Interviewer: The target is the major allergen Dau c 1, with this sequence: MGAQSHSLEITSSVSAEKIFSGIVLDVDTVIPKAAPGAYKSVEVKGDGGAGTVRIITLPEGSPITSMTVRTDAVNKEALTYDSTVIDGDILLGFIESIETHLVVVPTADGGSITKTTAIFHTKGDAVVPEENIKFADAQNTALFKAIEAYLIAN

The starting minibinder is: SEKLLFEYAKWLFEKKPGHAYAIIFIAYLILSAEDEKVKKLAKDFYKENKEEFREYFPFFKPLLEVIEQ

Co-folded model of the target and the binder:
């Protein structure tokens, strides 16, 4: 049984509530507007709360083709979101799941910090390569910046 | 590495016209790259291809405006 932890923090001038709404509560309508074509398709099974499953297909040319993400918990008051990647070639054949914990924290200047911790539950003693983690950070941050720009303009 | 990400974004732009991650990764590198040489490469690449970026990614207007500042 392997578990490997990694954290990412992204600072924004946008308020914590607006970021949380954009990236969690309204994500299914925001991403198609903020970053059209970032996903080839998203199939949503559920109402957005705990138990909701999203089957995401990525566009041709992407290094992975799919991921399936289950929402484990949403807390609007704490601005926390817990989810788990449970399927897809994003798991690289040796990752059983990716457990994700997100919180958006307000900053004194009216902005926010989005803090994400990912726990990779790996088969046996497999280790997720550092380059895969760095690419995921870049992709998550890049998508966040596109969403942020959209939220600022709207 | 950030240089490899730039080369991937450039490849997407040139070989997969309209692929959203061409603009998404170029914008990320312009705004956030720690390697100043890569940041400059991304800025120069955007400037040299600005009309094509605007033609291929018309619905990314908020992001395009941010990176043009």
């Amino acid at each position: 049984m392997g578990a490997q932890s990694h954290s990412l923090e992204i600072t924004s001038s946008v308020s914590a509530e607006k970021i949380f709404s954009g990236i969690v509560l309204d994500v299914d309508t925001v991403i198609p507007k903020a970053a059209p074509g970032a996903y080839k398709s998203v199939e949503v099974k559920g109402d957005g709360g705990a138990g909701t499953v999203r089957i995401i297909t990525l566009p041709e040319g992407s290094p992975i083709t799919s991921m399936t993400v289950r929402t484990d918990a949403v807390n609007k008051e704490a601005l926390t979101y817990d989810s788990t990647v449970i399927d897809g070639d994003i798991l690289l054949g040796f990752i059983e799941s990716i457990e994700t914990h997100l919180v958006v924290v307000p900053t004194a200047d009216g902005g926010s910090i989005t803090k994400t911790t990912a726990i990779f539950h790996t088969k046996g003693d497999a280790v997720v390569p550092e380059e895969n983690i760095k690419f995921a950070d870049a992709q998550n941050t890049a998508l966040f910046k596109a969403i942020e720009a959209y939220l600022i303009a709207n | 590495s950030e240089k490899l990400l730039f080369e991937y974004a450039k490849w997407l732009f040139e070989k997969k016209p309209g692929h959203a991650y061409a603009i998404i990764f170029i914008a990320y590198l312009i705004l956030s790259a720690e390697d100043e040489k890569v940041k400059k490469l991304a800025k120069d690449f955007y400037k040299e291809n600005k009309e094509e970026f605007r033609e291929y990614f018309p619905f990314f207007k908020p992001l395009l405006e941010v990176i043009e500042q």

The structures and binding effects here, however plausible, are computed rather than measured.

The first trial swaps the binder's S to E at position 32. How does it fare?

Designer: It ranks higher and becomes the working design. S32, on the binder's second helix, only grazes the target's K145. Glutamate is longer and negatively charged, so it can lie against that lysine and form a salt bridge, which probably explains the gain.

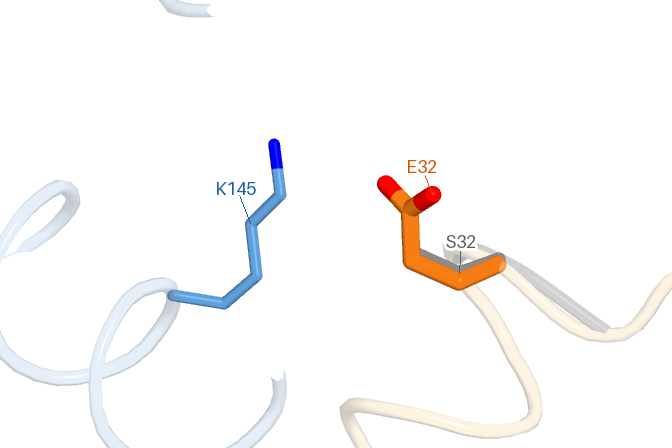
S to E at position 32 beside target K145, with the old side chain gray, the new one orange and the target's residues blue. The close-ups each come from a single predicted structure, whose polar contacts are dashed; the description keeps to bonds found in a majority of the models.

Interviewer: What about A to Y at position 20, together with L to Y at position 63?

Designer: That pair ranks far lower and is dropped. In the working design, A20 on the second helix rests against target G37, and L63 on the fourth meets target A146 and A149. The variant has no reliable predicted placement. Tyrosine may be too bulky where the binder approaches such small residues, but I can't single out either swap.

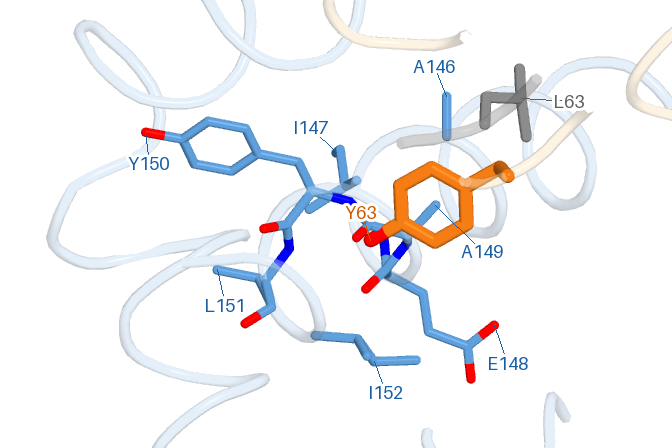
L to Y at position 63, overlaid on the earlier design's pose near target A146, A149 and Y150.

Interviewer: And H to K at position 19?

Designer: Far lower as well, so histidine stays. From a binder loop, H19 touches target P59 and hydrogen bonds to the backbone of target E60. Lysine might seem a natural partner for a glutamate, but the modelled complex is too uncertain to show what it does or explain the drop.

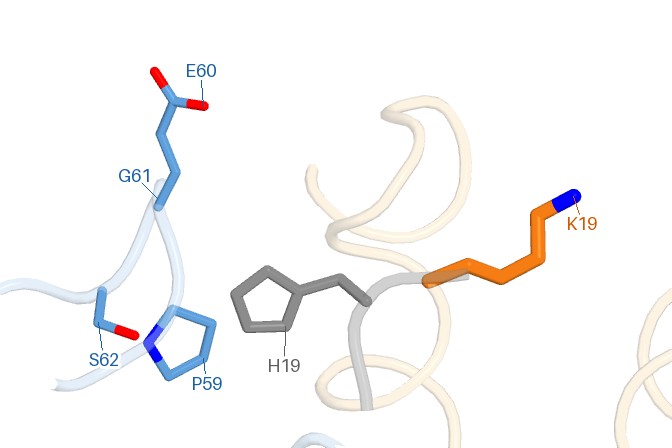
H to K at position 19, overlaid on the earlier design's pose near target P59, E60, G61 and S62.

Interviewer: How does Y to W at position 21 do?

Designer: It ranks higher and is carried forward with E32. Y21, on the second helix, lies against target A38 and Q139 and hydrogen bonds to Q139. Tryptophan still touches both, reaches target L143, and hydrogen bonds to the backbone of A38 instead. Its larger ring seems to fill this space between a target loop and helix more fully.

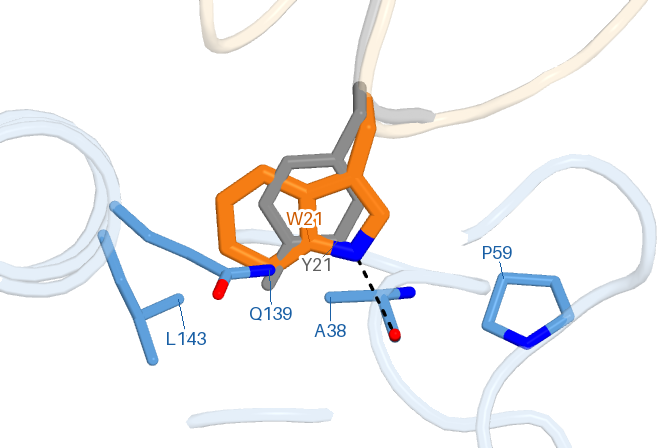
Y to W at position 21, with target A38, P59, Q139 and L143.

Interviewer: What happens with L to A at position 5?

Designer: The design ranks far lower, so leucine remains. L5, on the first helix, leans on target F135, while alanine makes no lasting contact with the target. New contacts appear elsewhere, including binder Y8 with target P63, but they apparently don't make up for the lost hydrophobic cover on that phenylalanine.

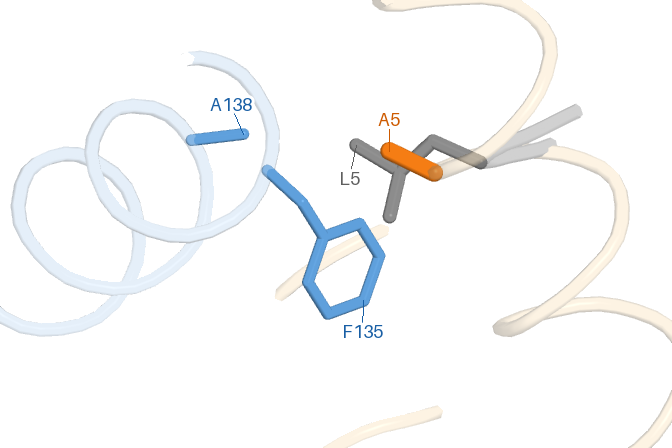
L to A at position 5, with target F135 and A138.

Interviewer: And I to W at position 24?

Designer: That ranks far lower and is set aside. I24 sits on the second helix, directly against target A142. With tryptophan, no dependable bound arrangement emerges. My inference is that the ring is too large for the gap between the two helices.

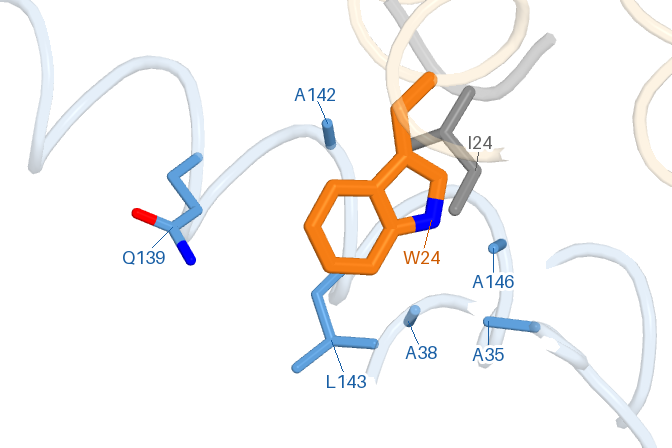
I to W at position 24, with target residues including A38, A142 and L143.

Interviewer: The next trial combines H to N at position 19 with F to G at position 59.

Designer: Together they rank higher, and both enter the working design. N19 does what histidine does, touching target P59 and bonding to the backbone of E60. Binder position 59, in a loop, only brushes target K33 and P36 with either residue. Elsewhere, binder W11 and K16 gain contact with target G61, and K16 forms a salt bridge with target E60. This trial alone can't say which swap helps.

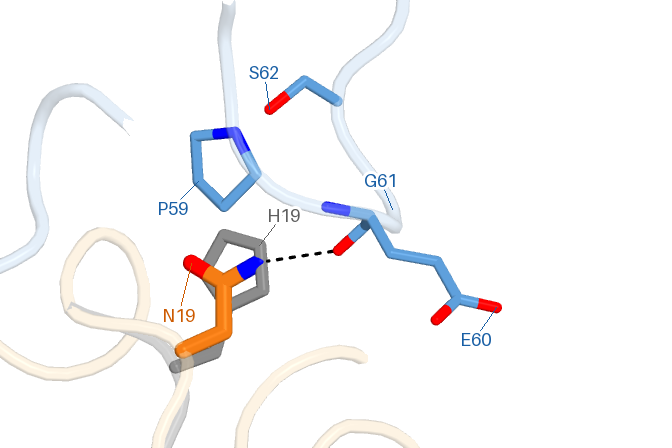
H to N at position 19, with target P59, E60, G61 and S62.

Interviewer: What about W to Y at position 21, with F to D at position 60?

Designer: They rank far lower, and neither is kept. Tyrosine still meets target A38 and Q139, but loses the backbone hydrogen bond and the contact W21 now has with target P59. The binder's F60 rests on target A35 and P36, whereas aspartate finds no stable partner. A charge plausibly suits that nonpolar patch poorly, though both swaps may contribute.

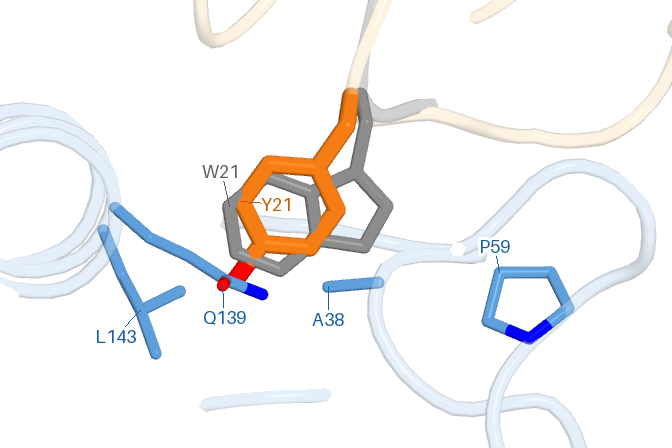
W to Y at position 21, with target A38, P59, Q139 and L143.

Interviewer: And W to H at position 21, alone?

Designer: Histidine ranks lower, so W21 stays. The smaller ring keeps contact with target A38 but gives up P59, Q139 and the backbone hydrogen bond. Nearby, binder N19 gains a hydrogen bond to target S62, while binder K16 leaves target G61. This fits the idea that the site favors a broad ring.

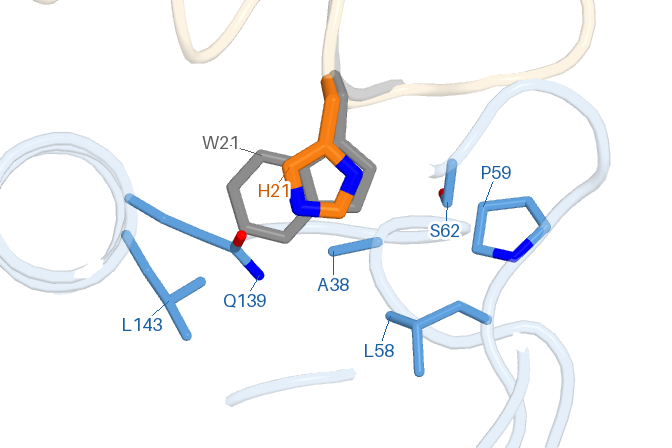
W to H at position 21, with target residues including A38, P59 and Q139.

Interviewer: How about K to M at position 16, plus I to L at position 24?

Designer: The ranking is about the same, and the working design stands. Methionine, in a binder loop, replaces the salt bridge to target E60 with simple packing, and leucine meets target A142 as isoleucine does. The second helix gains contacts with target A138 and K145, while others with target P59 and G61 disappear. The swaps could each be neutral, or they could cancel.

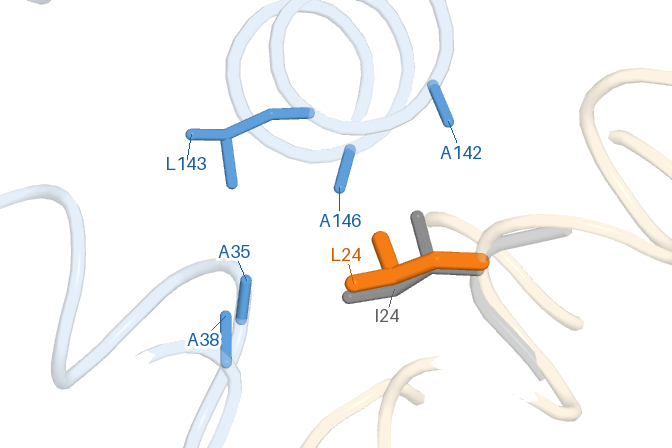
I to L at position 24, with target residues including A142, L143 and A146.

Interviewer: What does N to H at position 19 do?

Designer: It ranks about level, so N19 is retained. Both residues touch target P59 and bond to the backbone of E60, although with histidine the binder's W11, L12 and K16 lose contact with target G61. Since this undoes half of the earlier pair at no clear cost, that gain probably comes from F to G at position 59.

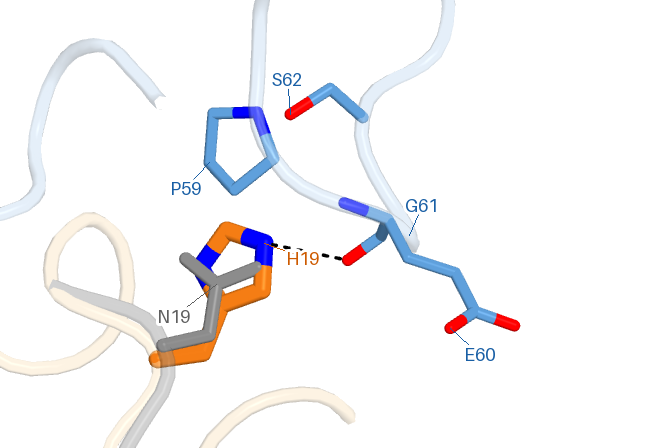
N to H at position 19, with target P59, E60, G61 and S62.

Interviewer: Next is L to F at position 5, with W to Y at position 21.

Designer: This combination ranks lower and isn't adopted. F5 keeps target F135 and adds A138, and binder I24 picks up target L143. Y21 holds on to target A38, P59 and the backbone hydrogen bond, but loses Q139. The result agrees with the earlier preference for tryptophan, though the effect of phenylalanine by itself remains unknown.

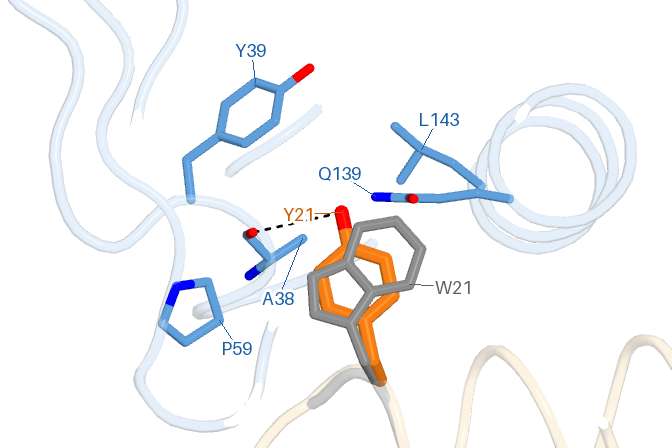
W to Y at position 21, with target A38, Y39, P59, Q139 and L143.

Interviewer: And N to W at position 19?

Designer: It ranks lower, leaving asparagine in place. Tryptophan spreads along the target loop from P59 to S62, without the backbone hydrogen bond. Meanwhile binder W11 and L12 lose target G61, and binder K16 loses its salt bridge to target E60. The bulky ring may make its own contacts at its neighbors' expense.

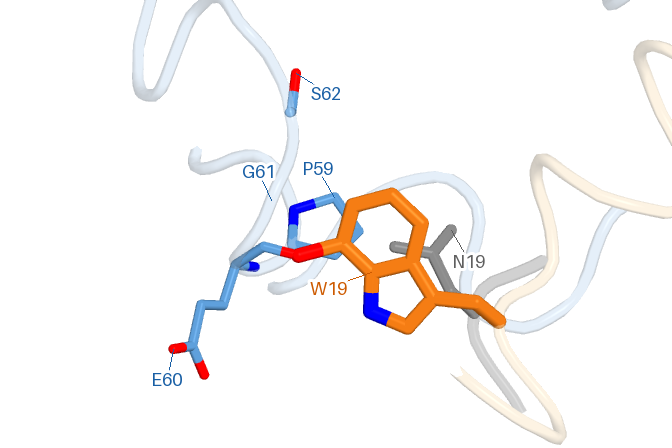
N to W at position 19, with target P59, E60, G61 and S62.

Interviewer: How does G to V at position 59 compare?

Designer: Valine ranks lower, so glycine stays. It settles against target P36, which glycine hardly reaches, so the contacts don't explain the result. With glycine apparently preferred over both valine and phenylalanine, this binder loop may favor a backbone shape that glycine adopts more easily.

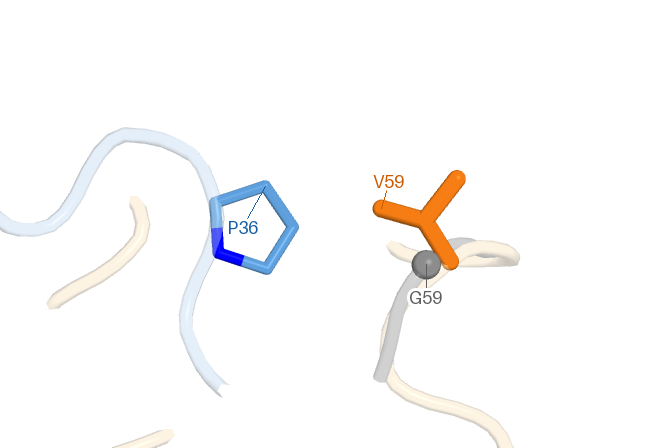
G to V at position 59, with target P36.

Interviewer: What about I to L at position 24, by itself?

Designer: The ranking is essentially unchanged, and I24 remains. Leucine covers the same target A142, while binder F25 and L31 gain contacts with target A138 and K145, respectively, to no evident benefit. Either medium-sized aliphatic residue seems to fit. This also suggests that K to M at position 16 costs little in the earlier pair.

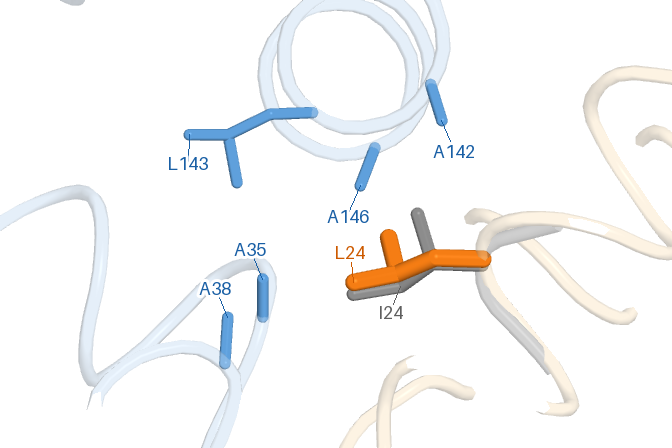
I to L at position 24, with target A35, A38, A142, L143 and A146.

Interviewer: And A to S at position 20?

Designer: It comes out about even, so the working design keeps alanine. A20 rests on target G37, whereas serine hydrogen bonds to the backbone of target P36 and A38. Those bonds may only repay the cost of taking the hydroxyl out of water. Both small residues are tolerated.

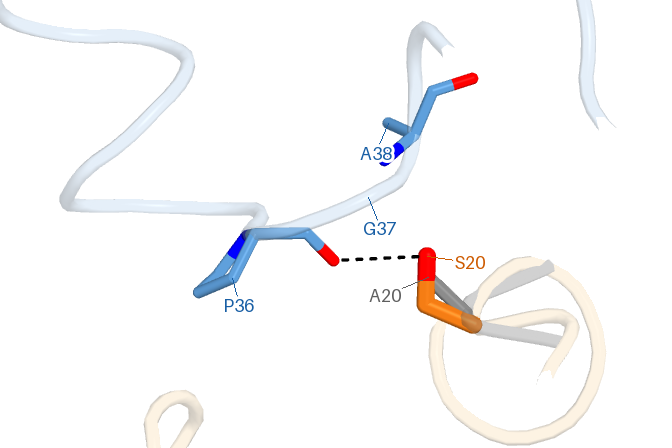
A to S at position 20, with target P36, G37 and A38.

Interviewer: What happens with N to I at position 19?

Designer: It ranks about the same and isn't carried forward. Isoleucine lies against target E60, giving up the backbone hydrogen bond and the contact with P59, and binder W11 and K16 lose target G61. So that hydrogen bond appears dispensable, and its loss alone is unlikely to explain the results for lysine or tryptophan.

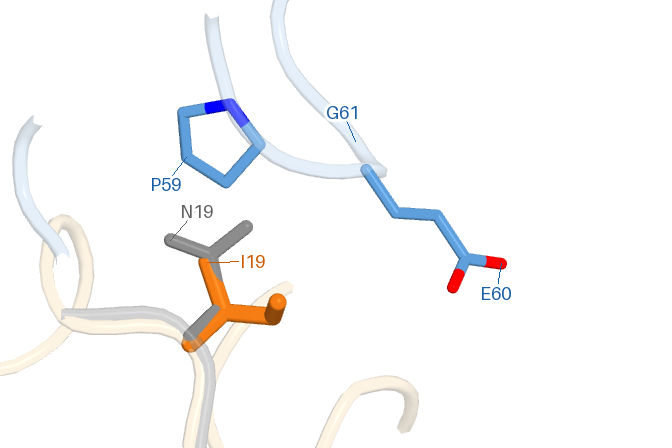
N to I at position 19, with target P59, E60 and G61.

Interviewer: Which design is best overall?

Designer: The working design with H to N at position 19, Y to W at position 21, S to E at position 32 and F to G at position 59. It ranks far higher than the start, and its interface is predicted with confidence.

Its sequence is: SEKLLFEYAKWLFEKKPGNAWAIIFIAYLILEAEDEKVKKLAKDFYKENKEEFREYFPGFKPLLEVIEQ

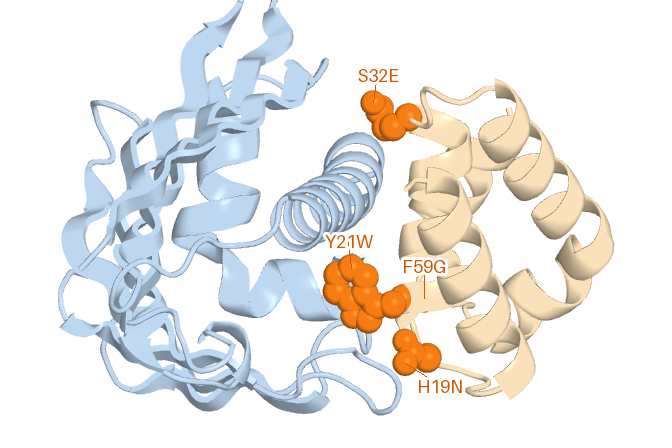
The whole final complex, with the target pale blue, the binder pale orange and the side chains that differ from the start as orange spheres.

Interviewer: So what does this target want from a binder?

Designer: The predictions favor hydrophobic cover along the target's helix. Binder L5, Y8 and F25 gather around target F135, binder I24, F25 and Y28 cover target A142, and binder P62 and L63 meet the stretch from target A146 to A153. Position 5 does much better with leucine than alanine, and position 24 accepts isoleucine or leucine. Several of the others are never varied alone, so their roles rest on the modelled contacts.

The clearest predicted gains come from tryptophan at binder position 21, spanning target A38, P59 and Q139, and glutamate at 32, pairing with target K145. Facing the target's loops, the favored binder has a small residue at 20, asparagine, histidine or isoleucine at 19, and glycine at 59, beside an F60 that covers target A35 and P36.

The predictions argue against lysine or tryptophan at 19, smaller rings at 21, tryptophan at 24 and valine at 59. Tyrosine at 20 or 63 and aspartate at 60 are suspect too, though each appears only in a paired swap. Extra contacts alone don't ensure a higher rank: the favored side chains seem to be those that fit the available space and let their neighbors stay in place.